Designing a nanobody against an acidic, partly oily face of ribonuclease Z

This site posed a mixed chemical problem. On ribonuclease Z from a Flavobacteriales bacterium, a helix carried acidic side chains interspersed with leucine, methionine and isoleucine, beside a short strand and loops with exposed backbone. A binder had to cover the oily groups without leaving charges or hydrogen-bonding atoms stranded. All structures here were modelled, and every change in binding was calculated from those models rather than measured.

Target sequence: MKCTKTSSATIVEPKKQSITEIFTDFKIIYDDIATNNIILNLSHLENINNKNLSLFSKLIKKHKKNKKSFVLIVNETYLNKLSDEITAAPTLTEAKDLVEMEEIERDLGF

Starting nanobody: QVQLQESGGGLVQPGGSLRLSCAASGTIFRLYLMGWYRQAPGKERELVASIKGYNKINYAESVEGRFTISRDNVKNTLYLQMNSLKPEDTAMYYCRDELYGSWGQGTQVTVSS

The two are predicted to dock like this:
């Protein structure tokens, strides 16, 4: 599981793994990156939905409570099915834009 | 400062389709929290559709299933695809940047037989 730290976020790039394996590895590293905005790249996974993403629900809620962004990169075909509690983008470029805009929204007091 | 410019309105028969565009220009903003509104003569301006990010989309009940909001980040443009248009959809349509409160000038949609 590769992590790339940028000025705005830590970008997490899983290996070719199932979502369960990704969650297991992600939990191991979470405390090391918990203070950063997180972009988790799941764009290689098929059949993404709210059920299989529920594995991440507790970590996503915890991270957002700490005023940090948690953005998933998900293939465009699955985006419109995701609940409002999931913040998702179709590409890394758009995920970075979302992190930036969420920081601005927080700074404005929303 | 963001400037918003709507286009794509016009006269159409009931059952027809139109695609509205909202081009954003000015400062380097992304289409993060956007809405389409409409105002018919003598009525209050009402929200038609909204989008936050990429997956957080809401529609007014009166247009759900007929209208689709979308975006093109390369063109910095917001869209409203309007299908199965009805006379009650006749209004001036506005886009809005909800984060900063900016409005476009509006584009007229007229649905009449």
């Amino acid at each position: 599981m590769k992590c790339t730290k940028t000025s705005s976020a830590t970008i997490v790039e899983p290996k070719k793994q199932s979502i369960t394996e990704i969650f297991t590895d992600f939990k191991i590293i979470y405390d090391d990156i918990a203070t950063n905005n997180i972009i988790l790249n799941l764009s290689h996974l098929e059949n993404i939905n709210n059920k299989n993403l529920s594995l991440f629900s507790k970590l996503i809620k915890k991270h957002k409570k700490n005023k940090k962004s948690f953005v998933l990169i998900v293939n465009e075909t699955y985006l419109n099915k995701l609940s409002d509690e999931i913040t998702a983008a179709p590409t890394l470029t758009e995920a970075k834009d979302l992190v930036e805009m969420e920081e601005i929204e927080r700074d404005l007091g929303f | 400062q963001v400037q918003l410019q709507e286009s794509g309105g016009g006269l159409v028969q009931p059952g027809g389709s139109l695609r509205l565009s909202c081009a954003a220009s000015g400062t380097i903003f992304r289409l993060y929290l956007m809405g389409w509104y409409r105002q018919a003569p003598g009525k209050e301006r009402e929200l038609v559709a909204s989008i936050k990010g990429y997956n957080k989309i809401n529609y007014a009940e009166s247009v759900e299933g007929r209208f689709t909001i979308s975006r093109d980040n390369v063109k910095n443009t917001l869209y409203l695809q309007m299908n199965s248009l009805k006379p009650e959809d006749t209004a001036m349509y506005y886009c809005r940047d909800e984060l900063y409160g900016s409005w476009g000038q509006g584009t007229q949609v007229t649905v009449s037989s």

Numbering runs sequentially along each chain, without an antibody scheme. Initially, the binder's R30 and Y32 in CDR1 and L99 in CDR3 lay against the helix. In CDR2, K52 paired with the target's E105, while Y54, N55 and K56 reached the strand and loops. Each trial was compared with the working design, the best so far.

Trial 1 combined Y to W at position 32 with Y to V at position 100, and predicted binding was weaker. Tryptophan kept most of the tyrosine's helix contacts but lost its hydrogen bond to the target's E105. Valine in CDR3 made no stable contact where tyrosine had grazed the target's I104 and L108, and the binder's L99 lost packing too. Either substitution could have been responsible.

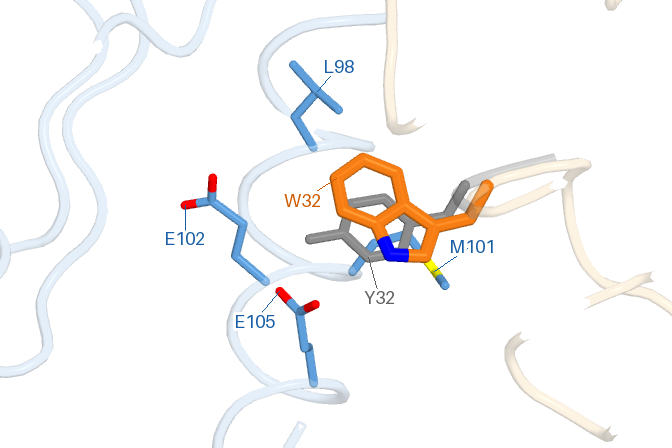
Y to W at position 32 near target L98, M101, E102 and E105, with the old side chain gray, the new one orange and target residues blue. Dashes in these pictures mark polar contacts in a single prediction; a bond that most other predictions lack is treated as absent in the text.

Trial 2, G to S at position 53 in CDR2, gave a much poorer predicted binder. Glycine had only brushed the target's L98, and with serine the model could not place the nanobody reliably. The loop may have needed glycine's small size or backbone freedom.

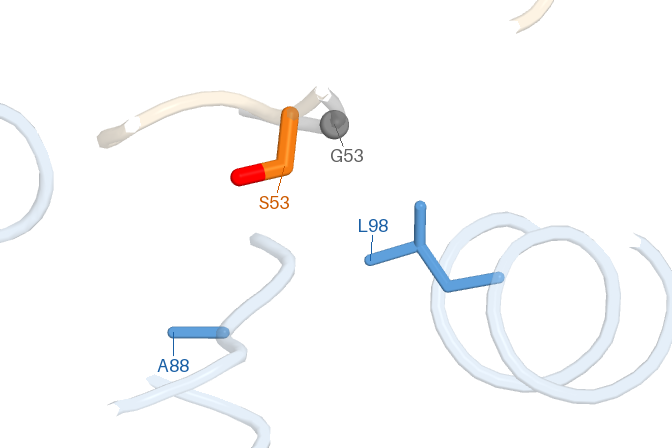
G to S at position 53, with target A88 and L98.

Trial 3 changed Y to F at position 54, and predicted binding was stronger. Both rings lay against the target's A89, P90, E94 and L98, while the binder's N55 lost contact with target L79. The contacts did not explain the gain, though removing a hydroxyl plausibly suited this largely nonpolar patch. This became the working design.

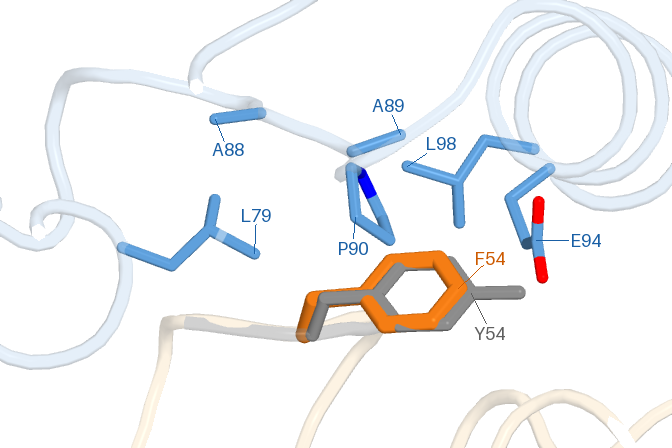
Y to F at position 54, with target A89, P90, E94 and L98.

Trial 4 paired Y to W at position 32 with L to I at position 99, making a much poorer predicted binder. Tryptophan stayed on the target's L98 and M101 but lost E102 and the hydrogen bond to E105. Isoleucine kept target F110 while giving up E105 and L108. Coverage of the helix thus thinned at both positions.

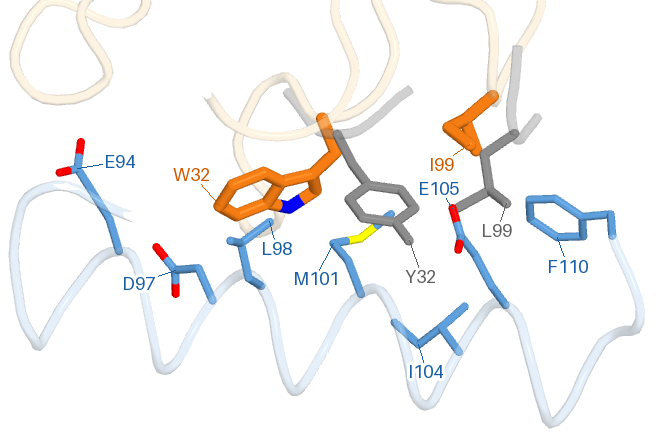
Y to W at position 32 and L to I at position 99, with target L98, M101, E105 and F110.

In trial 5, R to K at position 30 and K to R at position 52 strengthened predicted binding. Lysine preserved the salt bridge to the target's D97 but left M101. Arginine reached M101 and bridged E102 as well as E105, as its broad guanidinium group can. The binder's Y32 moved its hydrogen bond from target E105 to D97, and its L99 gained target I104. Wider charge pairing was a plausible cause, although neither substitution was tested alone. Both were kept.

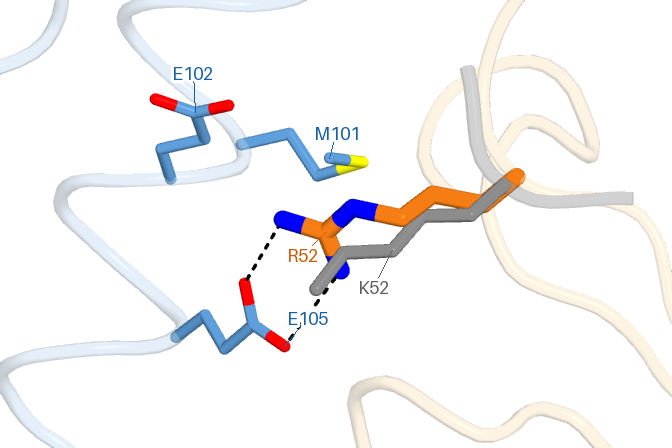
K to R at position 52, with target M101, E102 and E105.

Trial 6 introduced F to P at position 29 and Y to E at position 32, and the result was a poorer predicted binder. Phenylalanine in CDR1 had covered the target's D97, E100 and M101, whereas proline held no lasting contact. Glutamate touched target L98 and M101 but replaced a hydrogen bond to D97 with a nearby like charge. Lost packing and repulsion may both have contributed.

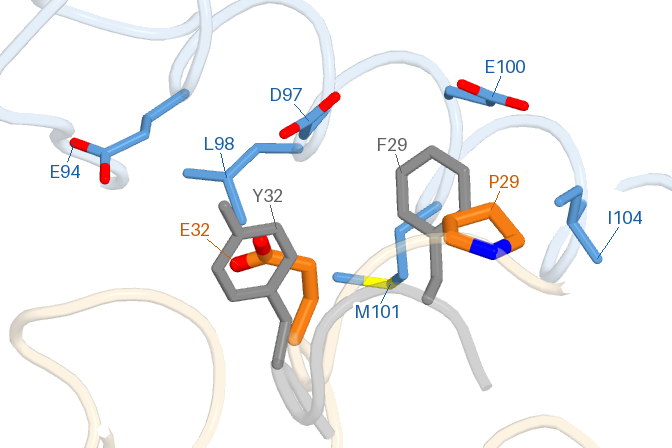
F to P at position 29 and Y to E at position 32, with target D97, L98, E100 and M101.

With N to H at position 58, trial 7 produced a better predicted binder. Asparagine in CDR2 had hardly reached the target's loop residue D84, while histidine formed a hydrogen bond to it. That bond probably explained the gain, and H58 joined the working design.

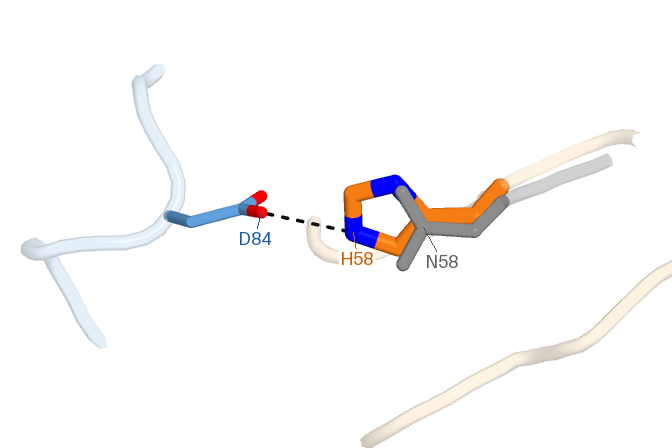
N to H at position 58, with target D84.

Trial 8 made K to D at position 30 and H to N at position 58, and predicted binding was much weaker. Aspartate lost the salt bridge to the target's D97 and made no steady contact, while asparagine gave up the bond to D84. The latter undid the previous gain, and an acid facing an acidic helix likely added to the cost.

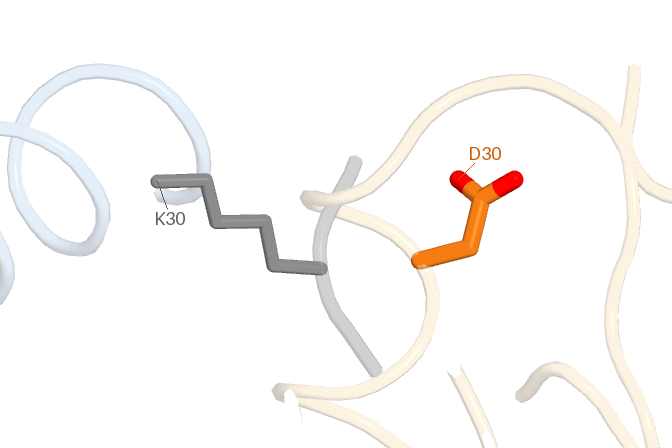
K to D at position 30, with the old binder laid onto the new pose and no target residue close enough to draw.

Trial 9, L to V at position 99, also left predicted binding far weaker. Leucine had rested against the target's I104 and E105, but valine touched only M101. The shorter side chain apparently could not span this stretch of helix.

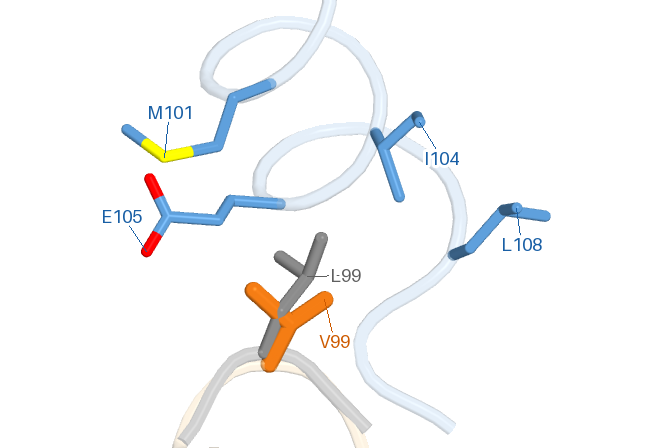
L to V at position 99, with target M101, I104 and E105.

Trial 10 tried F to Y at position 29, and predicted binding was essentially unchanged. Phenylalanine by then contacted the target's D97, E100, M101 and I104, while tyrosine retained only I104. The contacts did not explain why this cost so little. The working design kept F29.

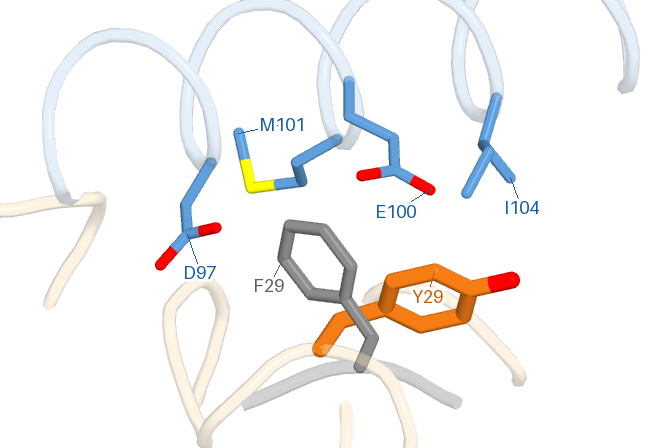
F to Y at position 29, with target D97, E100, M101 and I104.

Trial 11 combined F to M at position 54 with K to R at position 56, yielding a far poorer predicted binder. Methionine lost the ring's contact with the target's L98. Arginine, still near the like charge of target K64, exchanged lysine's hydrogen bond to T87 for one to the I86 backbone. The binder's N55 lost its own bond to that backbone, and its R52 lost target E102, suggesting a disturbance across CDR2.

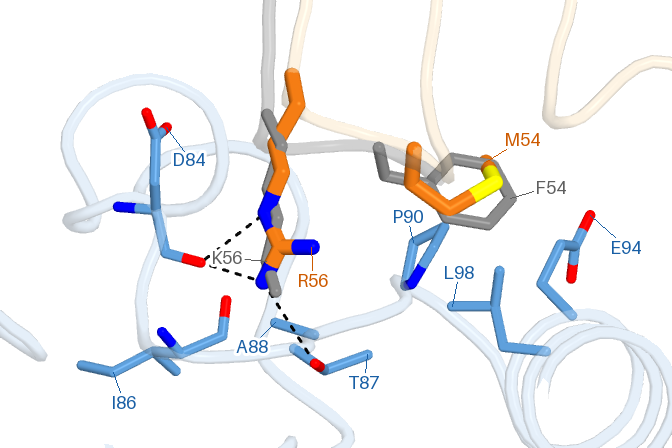
F to M at position 54 and K to R at position 56, with target D84, I86, T87 and L98.

Trial 12 brought L to N at position 33 and L to I at position 99, and predicted binding was stronger. In CDR1, a leucine that had skimmed the target's M101 and E105 became an asparagine hydrogen-bonded to E105. Isoleucine kept E105 and traded I104 for M101, while the binder's Y100 also left target I104. The new bond was an appealing explanation, but the substitutions were not separated, and isoleucine's showing alongside W32 suggested its value depended on context. Both were carried forward.

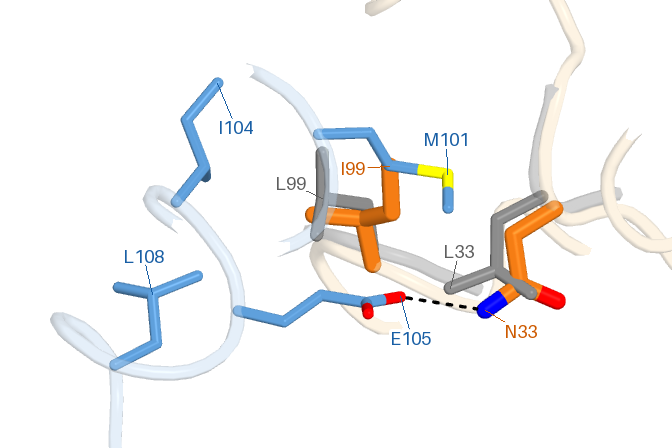
L to N at position 33 and L to I at position 99, with target M101, I104 and E105.

In trial 13, F to H at position 29 and K to R at position 30 gave a poorer predicted binder. Histidine retained only the target's I104, and arginine kept the salt bridge to D97 without lysine's packing against it. Tyrosine had lost the same contacts at position 29 harmlessly, so histidine's polarity or the arginine may have mattered more.

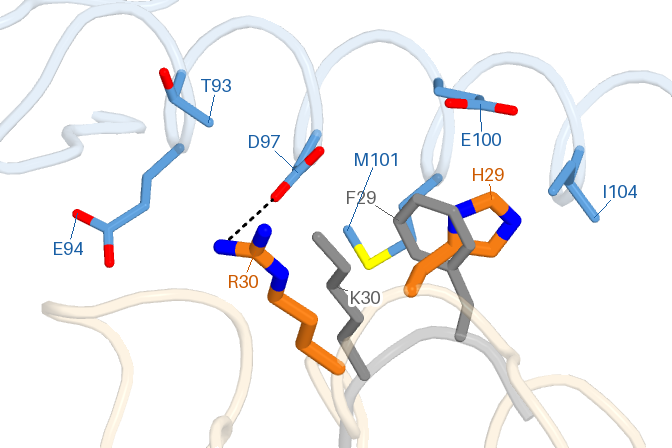
F to H at position 29 and K to R at position 30, with target D97, E100, M101 and I104.

Trial 14 made R to G at position 52 and K to G at position 56, and predicted binding became much weaker. No trustworthy placement emerged. The substitutions removed the side chains that had bridged the target's E102 and E105 and engaged D84 and T87, and the glycines may also have loosened CDR2.

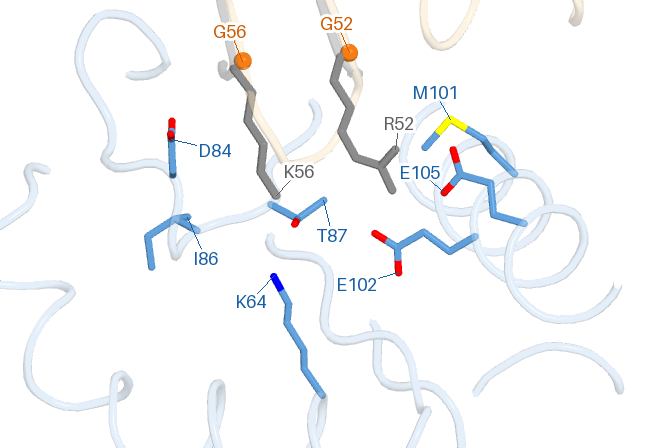
R to G at position 52 and K to G at position 56, laid onto the earlier design's pose, with target D84, T87, E102 and E105.

Trial 15, K to Y at position 30 with N to Y at position 33, weakened predicted binding. Both tyrosines touched the target's M101, which the binder's R52 no longer did. The salt bridge to target D97 and asparagine's hydrogen bond to E105 disappeared. Aromatic bulk seemed an inadequate replacement for these polar pairings.

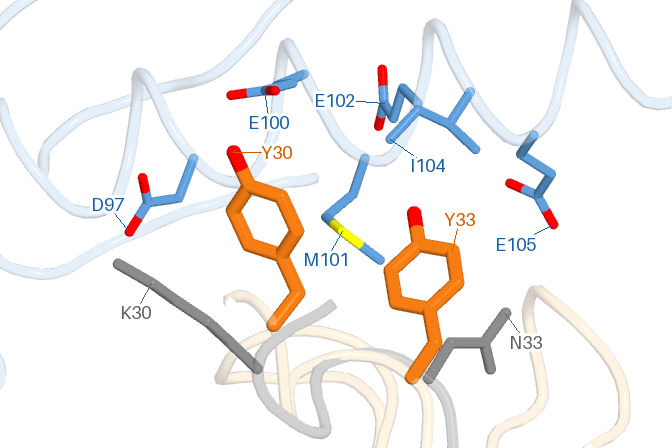
K to Y at position 30 and N to Y at position 33, with target D97, M101 and E105.

Trial 16 changed F to Y at position 54, giving a poorer predicted binder. The ring again met the target's A89, P90, E94 and L98. This mirrored trial 3 and supported the inference that the hydroxyl was unwelcome.

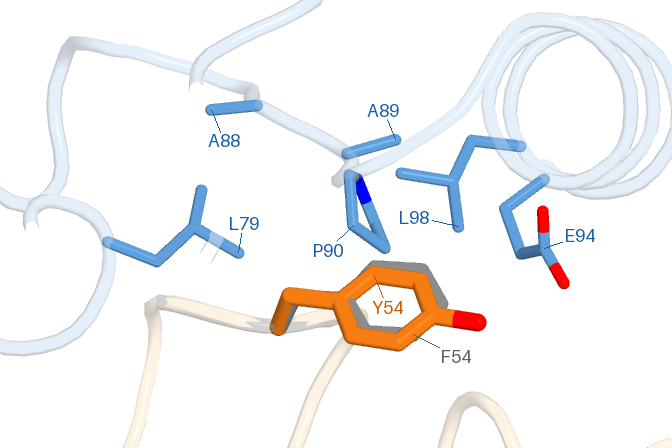
F to Y at position 54, with target A89, P90, E94 and L98.

With F to V at position 29 in trial 17, predicted binding was weaker. Valine kept none of the ring's contacts with the target's D97, E100, M101 and I104. Since tyrosine had been tolerated, a large side chain able to reach I104 seemed useful.

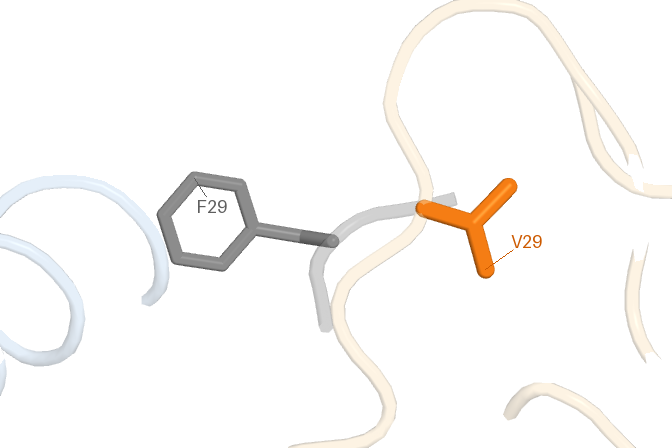
F to V at position 29, with the old binder laid onto the new pose and no target residue close enough to draw.

Trial 18, N to I at position 55, made a poorer predicted binder. Isoleucine touched the target's L82, I86 and A88 but could not reproduce asparagine's hydrogen bonds to the backbone of I86 and A88. The binder's neighbouring K56 also lost its bonds to target D84 and T87. Exposed backbone apparently needed a polar partner here.

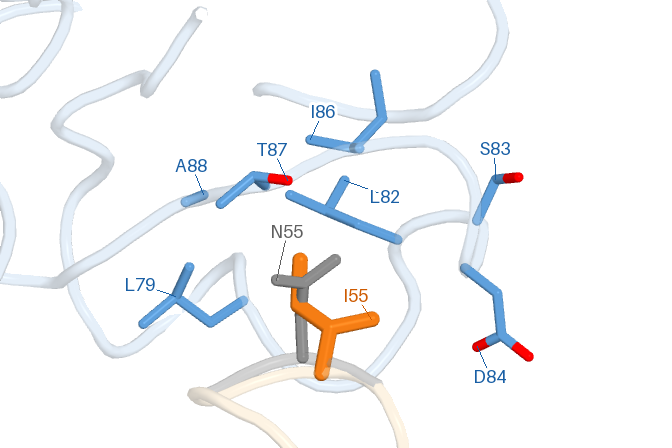
N to I at position 55, with target L82, I86 and A88.

Trial 19 combined F to S at position 29 with F to Y at position 54, and predicted binding was far weaker. Serine merely grazed the target's M101, while tyrosine kept the same neighbours as phenylalanine. The binder's R52 and I99 also left target M101, and its N55 left L82. Y54 alone had cost less, so serine probably deepened the loss.

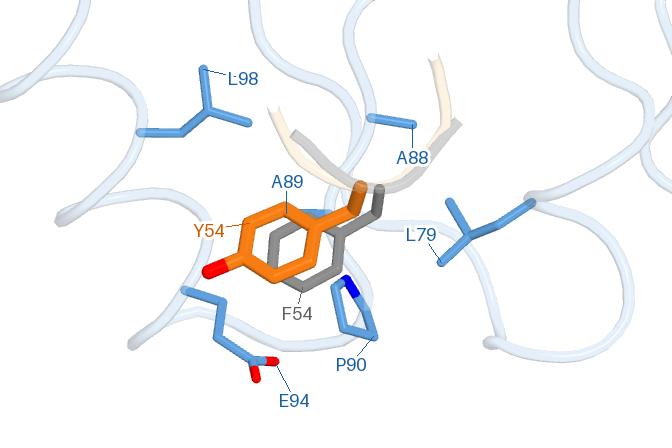
F to Y at position 54, with target A89, P90, E94 and L98.

The best design was therefore the one from trial 12, carrying K30, N33, R52, F54, H58 and I99. It was a much better predicted binder than the start, with a confidently modelled interface.

Final nanobody: QVQLQESGGGLVQPGGSLRLSCAASGTIFKLYNMGWYRQAPGKERELVASIRGFNKIHYAESVEGRFTISRDNVKNTLYLQMNSLKPEDTAMYYCRDEIYGSWGQGTQVTVSS

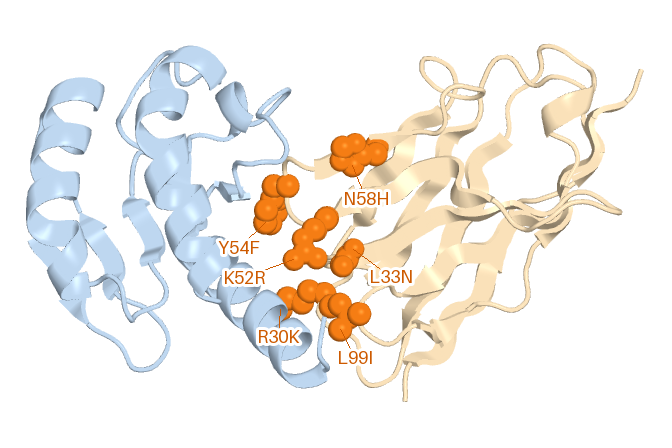
The whole final complex, with the target pale blue, the binder pale orange and side chains that differ from the start as orange spheres.

Overall, the predictions favored a binder that met the helix's acids with positive charges and hydrogen-bond donors: K30 and Y32 at the target's D97, R52 at E102 and E105, and N33 at E105. Along the strand and loops, they favored the binder's N55 bonding to backbone, K56 at target D84 and T87, and H58 at D84. Nonpolar coverage came from phenylalanine at binder position 54, phenylalanine or tyrosine at 29, and leucine or, alongside N33, isoleucine at 99.

The predictions argued against replacing the binder's G53 with serine, adding a hydroxyl at 54, shrinking 29 or 99, or making 55 hydrophobic. Acids at 30 or 32 and tryptophan at 32 also looked unfavorable, though each was tried only alongside another substitution.